Sequence edits in a minibinder against acylphosphatase

The target is acylphosphatase from Lactobacillales.

Target sequence: MKAVKIIVKGLVQGVGFRYTTKMLADELKIKGKVVNMPDGSVYIEAQSTDEASLEQFIAGVESSPSPAGRVDEMEVSEMKPKEYSRFSVIYR

Starting binder sequence: SDEEFIDGLEFLIDFYGGPENEFAKKPAEKFLKLIEESPAADKFTKEEKEFIKKAARKVIENKPLTEKEIDKLIDFLNRLQ

Structure prediction before any mutation:
């Protein structure tokens, strides 16, 4: 199982970015979470047993899964897999 | 259905301002109709349904939702889950 942290900056809050990221994750069977950060960035944790699906997810995030959004910067780093059973949007 | 109503609330909570409105317009218009017709809306008072409709109209009109409006929509979402 591979797991990554992703930090995206740009026009990524209030434009359906989290919502469409979850749709992409569900399509690719990615587990994890997505959350808006106070500094205007979006933080994602994503993991999969399928490395190709995880790479497709990362590419989709970088291109912005929302037509209303725009990713200006993206940082990806490895993390330890967690006990995720699904991909969740965190609202609070 | 409950699933469609939940999806509509999740959409509104995450789309509260942006430079382009076309992506949001049709889903928000569909959600307006769903609020009036869905049994899931029966868990909400008339005043609460009007609040949700106002939020959907603001998204259609490319108007931002306030943090308090978003918080209230989140509370409504939690009621359904």
């Amino acid at each position: 199982m591979k797991a990554v942290k992703i930090i995206v900056k740009g026009l990524v809050q209030g434009v359906g970015f989290r919502y469409t990221t979850k749709m992409l994750a569900d399509e690719l069977k990615i587990k994890g979470k997505v959350v808006n950060m106070p500094d205007g960035s979006v933080y994602i944790e994503a993991q999969s047993t399928d490395e190709a699906s995880l790479e497709q997810f990362i590419a989709g995030v970088e291109s912005s899964p929302s037509p209303a959004g725009r990713v200006d910067e993206m940082e990806v780093s490895e993390m330890k897999p967690k006990e995720y059973s699904r991909f969740s949007v965190i609202y609070r | 259905s409950d699933e469609e109503f939940i999806d509509g609330l999740e959409f509104l909570i995450d789309f509260y301002g942006g430079p382009e409105n076309e992506f949001a317009k049709k889903p928000a218009e569909k959600f307006l109709k769903l609020i009036e017709e869905s049994p899931a809306a029966d868990k909400f008072t008339k005043e609460e349904k009007e609040f949700i409709k106002k939020a959907a109209r603001k998204v259609i009109e490319n108007k931002p939702l306030t943090e308090k409006e978003i918080d209230k929509l989140i509370d409504f979402l939690n009621r359904l889950q």

Every structure and binding effect described here is a computational prediction, not a measurement.

The first variant carries F11I, in the binder's first helix, where F11 rests against target Y19. The edit is predicted to be affinity-reducing and is dropped. The complex can no longer be modelled reliably, perhaps because isoleucine, which branches close to the backbone, fits poorly between the helix and the tyrosine ring.

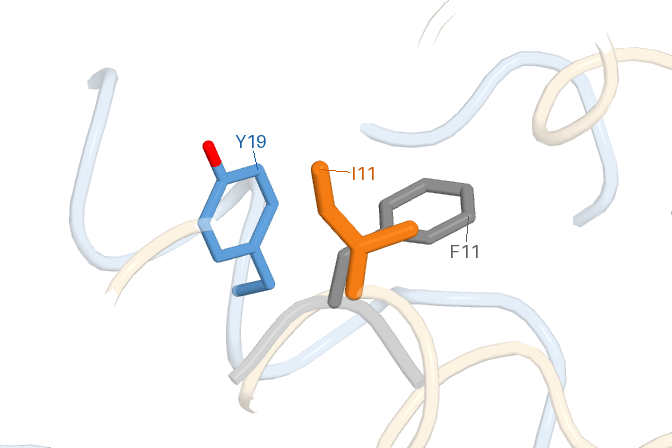
Binder F11I beside target Y19, with the old side chain gray, the new one orange and target residues blue. Here and below, any dashes link polar atoms that lie close in one sampled model; the description keeps to bonds found in a majority of the models.

The next variant combines D7M, F11L and L77Y. Binder D7 hydrogen-bonds to target Y19, F11 touches the same ring, and L77, in the fifth helix, meets target Y91. When these edits enter the starting design, predicted binding is essentially unchanged, and they are not kept. Each new residue retains its partner, although the hydrogen bond from position 7 disappears and nearby contacts shift. Leucine, branching farther out than isoleucine, seems an adequate substitute at 11.

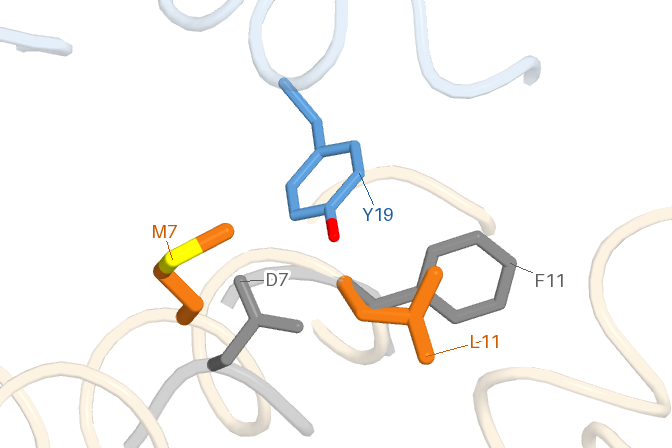
Binder D7M and F11L beside target Y19.

E10M replaces a first-helix glutamate lying against target Y19 and Y91. According to the structural model, binding is about the same, so the starting design remains the running best. Methionine reaches target K22, V89 and Y91, but binder D71 and D75 lose their bonds to target R92, which may cancel any gain.

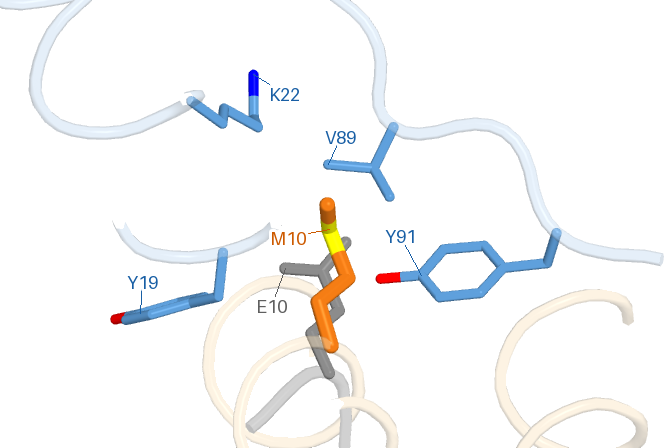
Binder E10M among target Y19, K22, V89 and Y91.

N78D alters a fifth-helix asparagine that has no consistent contact with the target. Under this edit, the interface is predicted to become stronger, and the variant becomes the running best. D78 forms a salt bridge with target R92, already paired with binder D75. Added negative charge beside this arginine probably explains the gain.

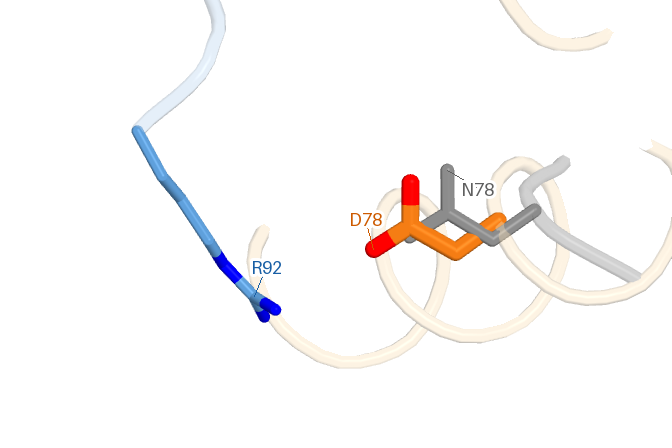
Binder N78D beside target R92.

D7V, F15V and I74Y come together. Binder D7 bonds to target Y19, the loop residue F15 covers target V15 and G16, and I74 lies against target Y91 and R92. With these edits, the binder is expected to bind far less tightly, and they are discarded. No dependable binding arrangement emerges. Valine may be too small to replace the ring at 15, but any of the edits could be responsible.

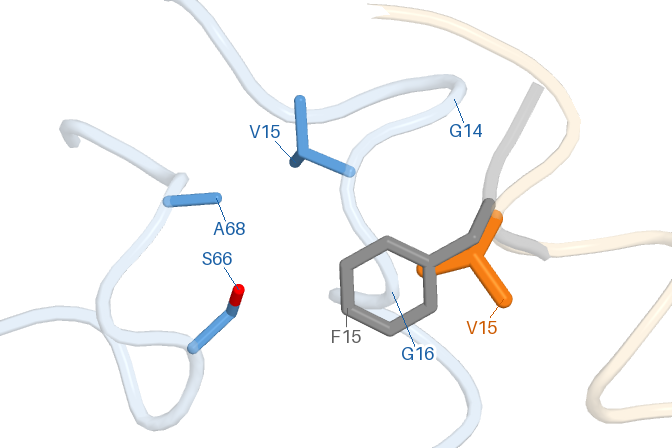
Binder F15V near target V15, G16 and A68.

F15D changes only the ring that covers target V15 and G16. It is computed to be strongly affinity-reducing, so the running best stands. The binder's placement becomes uncertain, plausibly because a short, charged side chain is costly to bury against a nonpolar patch.

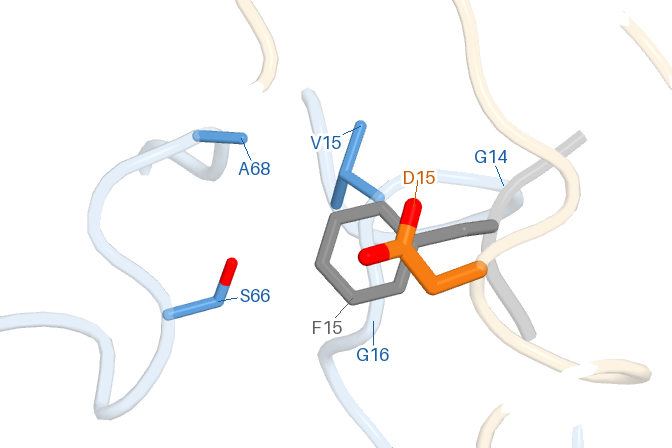
Binder F15D near target V15, G16 and A68.

F15E, D75E and L77W alter that same ring, the salt bridge to target R92 and the leucine against target Y91. When they are introduced into the running best, predicted binding is greatly weakened, and none is retained. The model settles on no clear complex. A charge at 15 is again a likely cause, although the other edits may contribute.

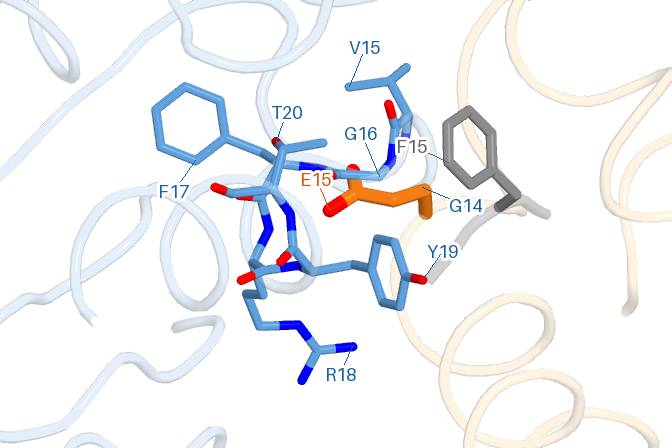
Binder F15E, laid onto the earlier design's pose, with target G14 through T20.

Another variant joins E10Y, D14L and D75Q. Binder E10 touches target Y19, and D75 pairs with target R92. Binder D14, ending the first helix, hydrogen-bonds to the backbone of target F17, R18 and Y19 and forms a salt bridge with that arginine. According to the model, the edits sharply decrease binding, and they are dropped. New contacts cannot be assigned, but the leading suspect is leucine, whose side chain can make none of the aspartate's polar bonds.

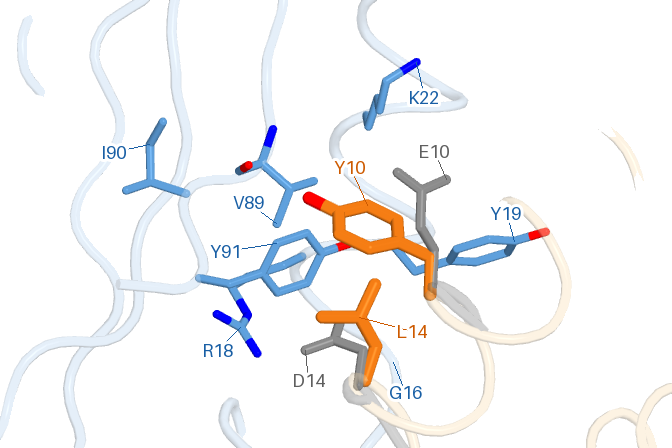
Binder D14L and E10Y, laid onto the earlier design's pose, near target R18, Y19 and Y91.

D14Y replaces that aspartate alone, at its seat against target F17, R18 and Y19. Under this edit, the modelled interface becomes far weaker, and D14 stays. No reliable complex is found, which suggests that the target's backbone needs a compact, negatively charged partner where its helix begins.

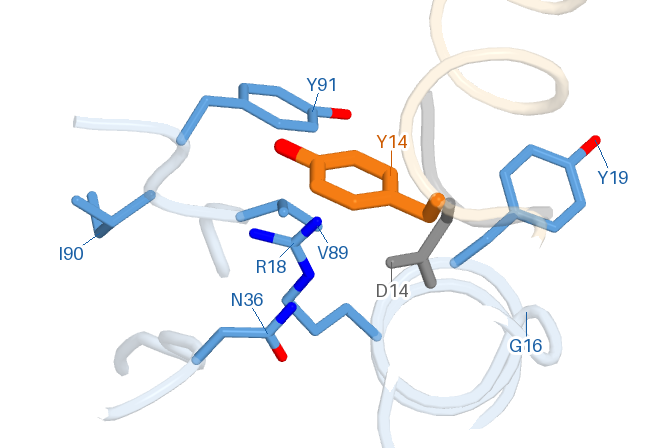
Binder D14Y, laid onto the earlier design's pose, near target G16, R18 and Y19.

I13Y, G17S and D75W change, respectively, a contact with target Y91, a loop glycine whose backbone bonds to target G14, and a salt bridge to target R92. With them, the binder is expected to bind much less tightly, and all are set aside. Its position on the target is unresolved. Larger side chains may crowd the interface, or the loop may need glycine's flexibility.

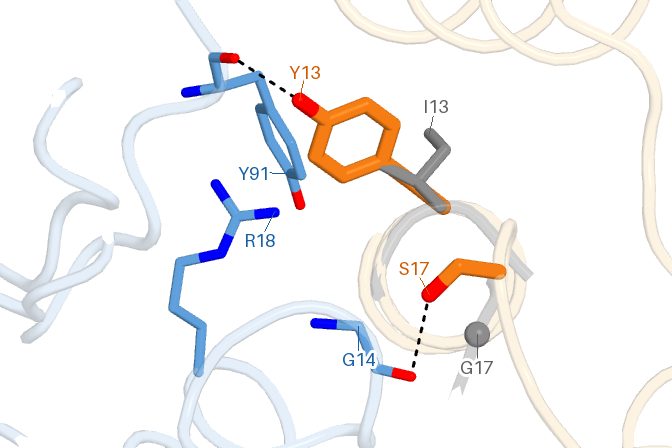
Binder I13Y and G17S with target G14, R18 and Y91.

F15Y and N21S both fall in the binder's loop, where F15 covers target V15 and G16 and N21 grazes target A68. The pair is predicted to be strongly affinity-enhancing and joins the running best. Y15 lies against target V15 and A68, S21 makes no lasting contact, and binder G18 gains a backbone hydrogen bond with target G14. The loop may be better seated, though this variant cannot apportion the credit.

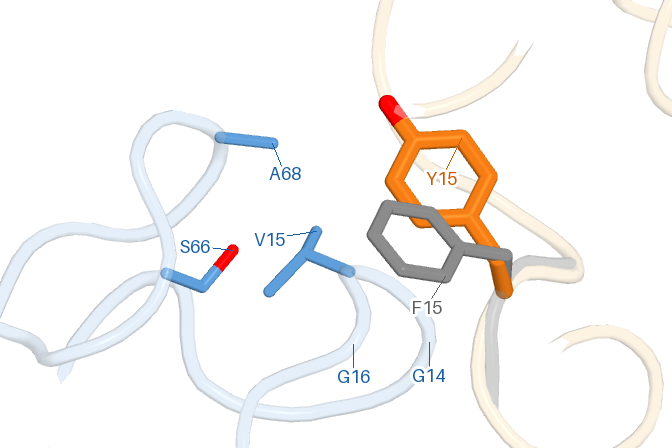
Binder F15Y near target G14, V15 and A68.

E10M is now paired with the reversion Y15F, changing residues that touch target Y19 and target V15 and A68, respectively. When both enter the running best, predicted binding is weakened, and neither is kept. M10 adds contacts with target K22 and V89, while F15 keeps the tyrosine's partners. The contacts do not explain the loss, although the missing hydroxyl is a candidate.

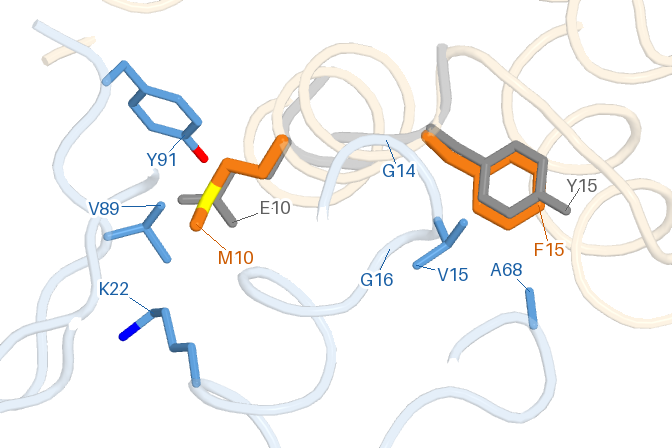
Binder Y15F and E10M with target V15, K22, A68 and V89.

F11V and D75E alter the ring against target Y19 and the aspartate paired with target R92. According to the structural model, they greatly decrease binding, leaving the running best as it is. The binder cannot be placed with confidence. Valine branches near the backbone, as isoleucine does, and may share its difficulty at 11, but D75E cannot be excluded.

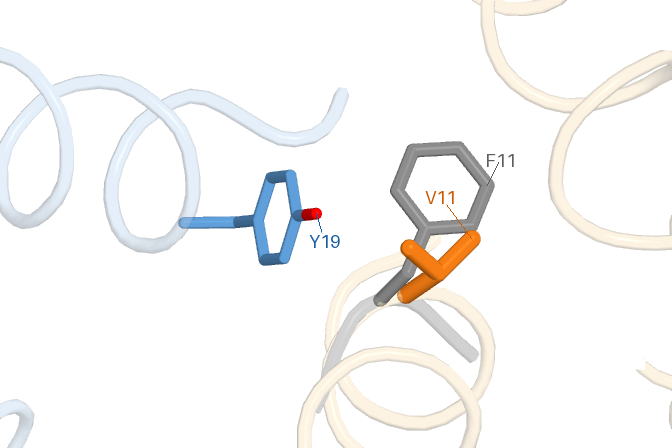
Binder F11V, laid onto the earlier design's pose, beside target Y19.

E10M returns with I52M and N62G. Binder E10 touches target Y19, whereas I52, in the fourth helix, and N62, in a loop, have no regular target partner. Under these edits, the interface is predicted to strengthen, and all are carried forward. M10 spreads across target Y19, K22, V89 and Y91, and binder Y16 gains a hydrogen bond to the backbone of target G14. Flexible, nonpolar methionine may suit this patch, but it was neutral alone, so M52 and G62 may matter despite staying off the target.

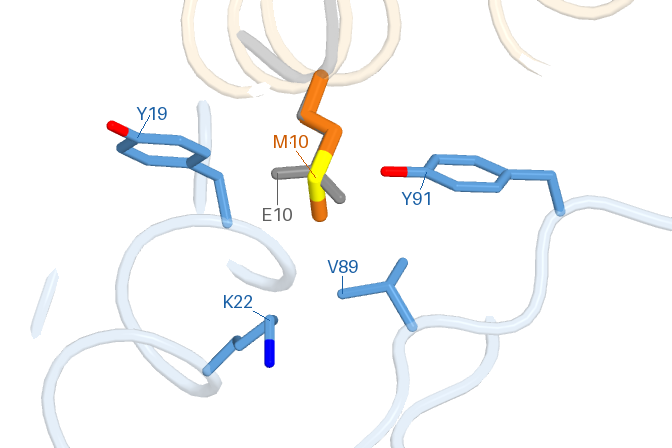
Binder E10M among target Y19, K22, V89 and Y91.

Y15F is then made alone, removing the hydroxyl from the ring against target V15 and A68. With this edit, the binder is expected to bind far less tightly, so tyrosine stays. Phenylalanine touches the same residues. The comparison points to the hydroxyl as important, although the contacts do not reveal why.

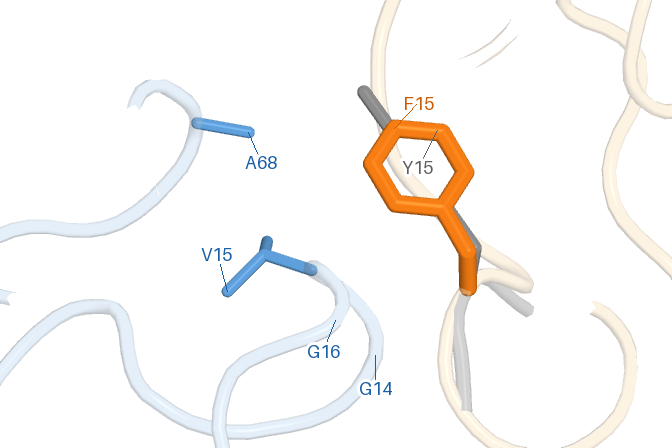
Binder Y15F near target V15 and A68.

F23Y adds a hydroxyl to a second-helix ring resting on target T20 and P67. The edit is computed to be affinity-reducing and is dropped. Y23 keeps target P67 but exchanges T20 for A68, suggesting that the polar tip shifts the ring to a less favorable seat.

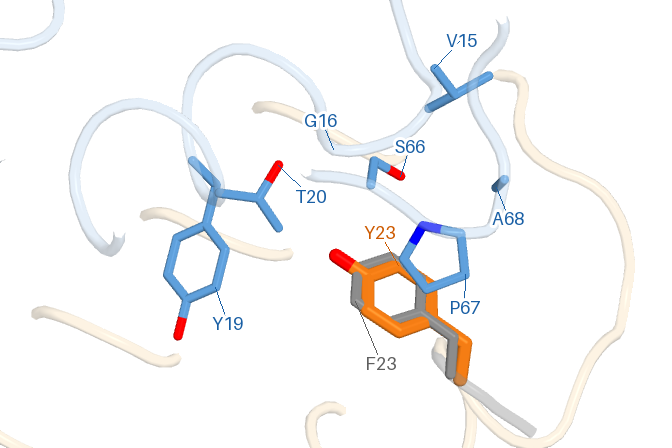
Binder F23Y near target T20, P67 and A68.

D14E lengthens the acid bonded to the backbone of target F17, R18 and Y19. When it is introduced, predicted binding is greatly weakened, and aspartate is retained. E14 keeps the salt bridge with target R18 but loses those hydrogen bonds. Charge alone appears insufficient, since the extra carbon probably carries the carboxylate past its backbone partners.

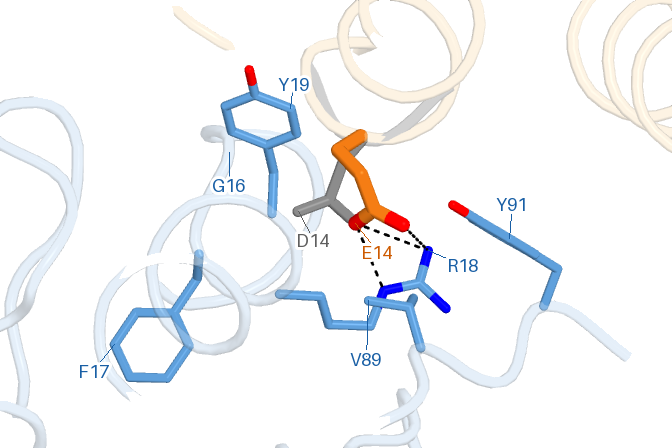
Binder D14E beside target F17, R18 and Y19.

S38H changes a binder loop residue with no persistent target contact. According to the structural model, it increases binding, and it enters the running best. Histidine does not engage the target either, so the contacts leave this gain unexplained.

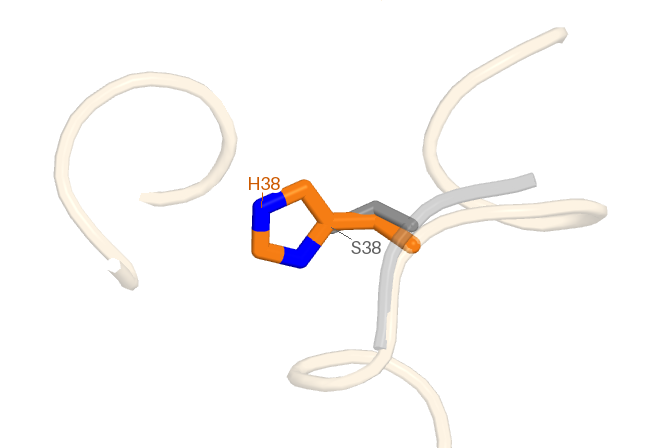
Binder S38H, with no target residue close enough to be drawn.

D7Y and F11E replace the aspartate that hydrogen-bonds to target Y19 and the ring that leans on it. Under these edits, the modelled interface becomes much weaker, and they are discarded. Y7 only brushes target Y19 and K22, and E11 still meets Y19. Binder M10 loses target Y19, binder Y15 loses target A68, and binder G18 loses its bond to target G14. Added bulk at 7 or charge at 11 may unseat both helix and loop.

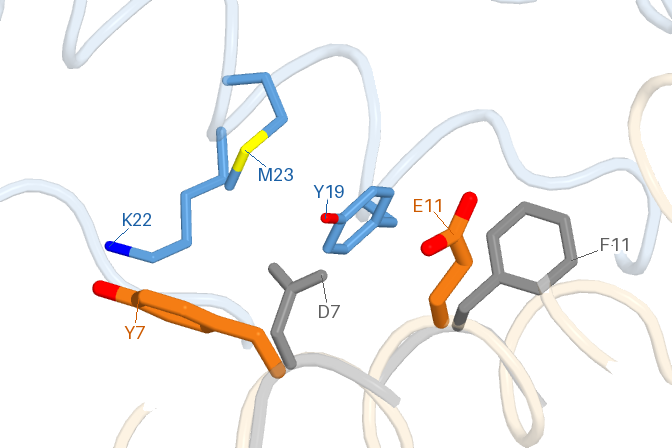
Binder D7Y and F11E near target Y19, K22 and M23.

The best design overall carries E10M, F15Y, N21S, S38H, I52M, N62G and N78D. It is predicted to bind far better than the starting design, through a confidently modelled interface.

Final binder sequence: SDEEFIDGLMFLIDYYGGPESEFAKKPAEKFLKLIEEHPAADKFTKEEKEFMKKAARKVIEGKPLTEKEIDKLIDFLDRLQ

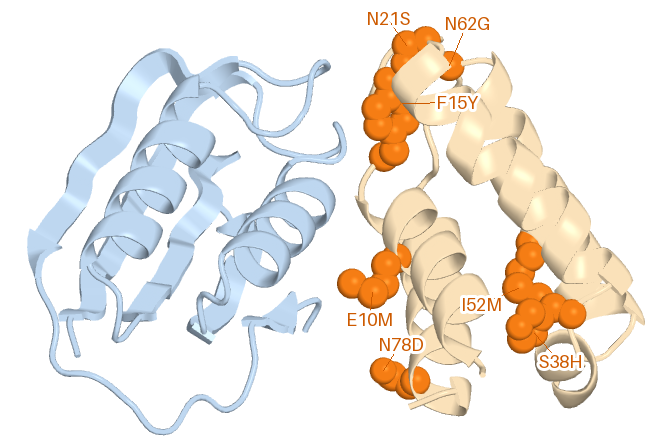
The final complex, with the target pale blue, the binder pale orange and side chains that differ from the start as orange spheres.

The predictions favor a binder anchored on the target's stretch from G14 to Y19. Binder position 14 calls for aspartate, which reaches both the target backbone and target R18; glutamate and tyrosine are poor substitutes. Position 15 favors tyrosine against target V15 and A68 over phenylalanine or an acid. Binder Y16, G17 and G18 hold target G14 through backbone hydrogen bonds, though none is edited in isolation.

Around this anchor, the predictions favor phenylalanine, or perhaps leucine, at binder position 11 against target Y19, and argue against charge or branching near the backbone there. Methionine is accommodated at 10, and phenylalanine is preferred to tyrosine at 23. Binder I13, I74 and L77 supply nonpolar contacts with target Y91, while aspartate at 78, alongside binder D75, gives target R92 the acidic surroundings that the predictions favor.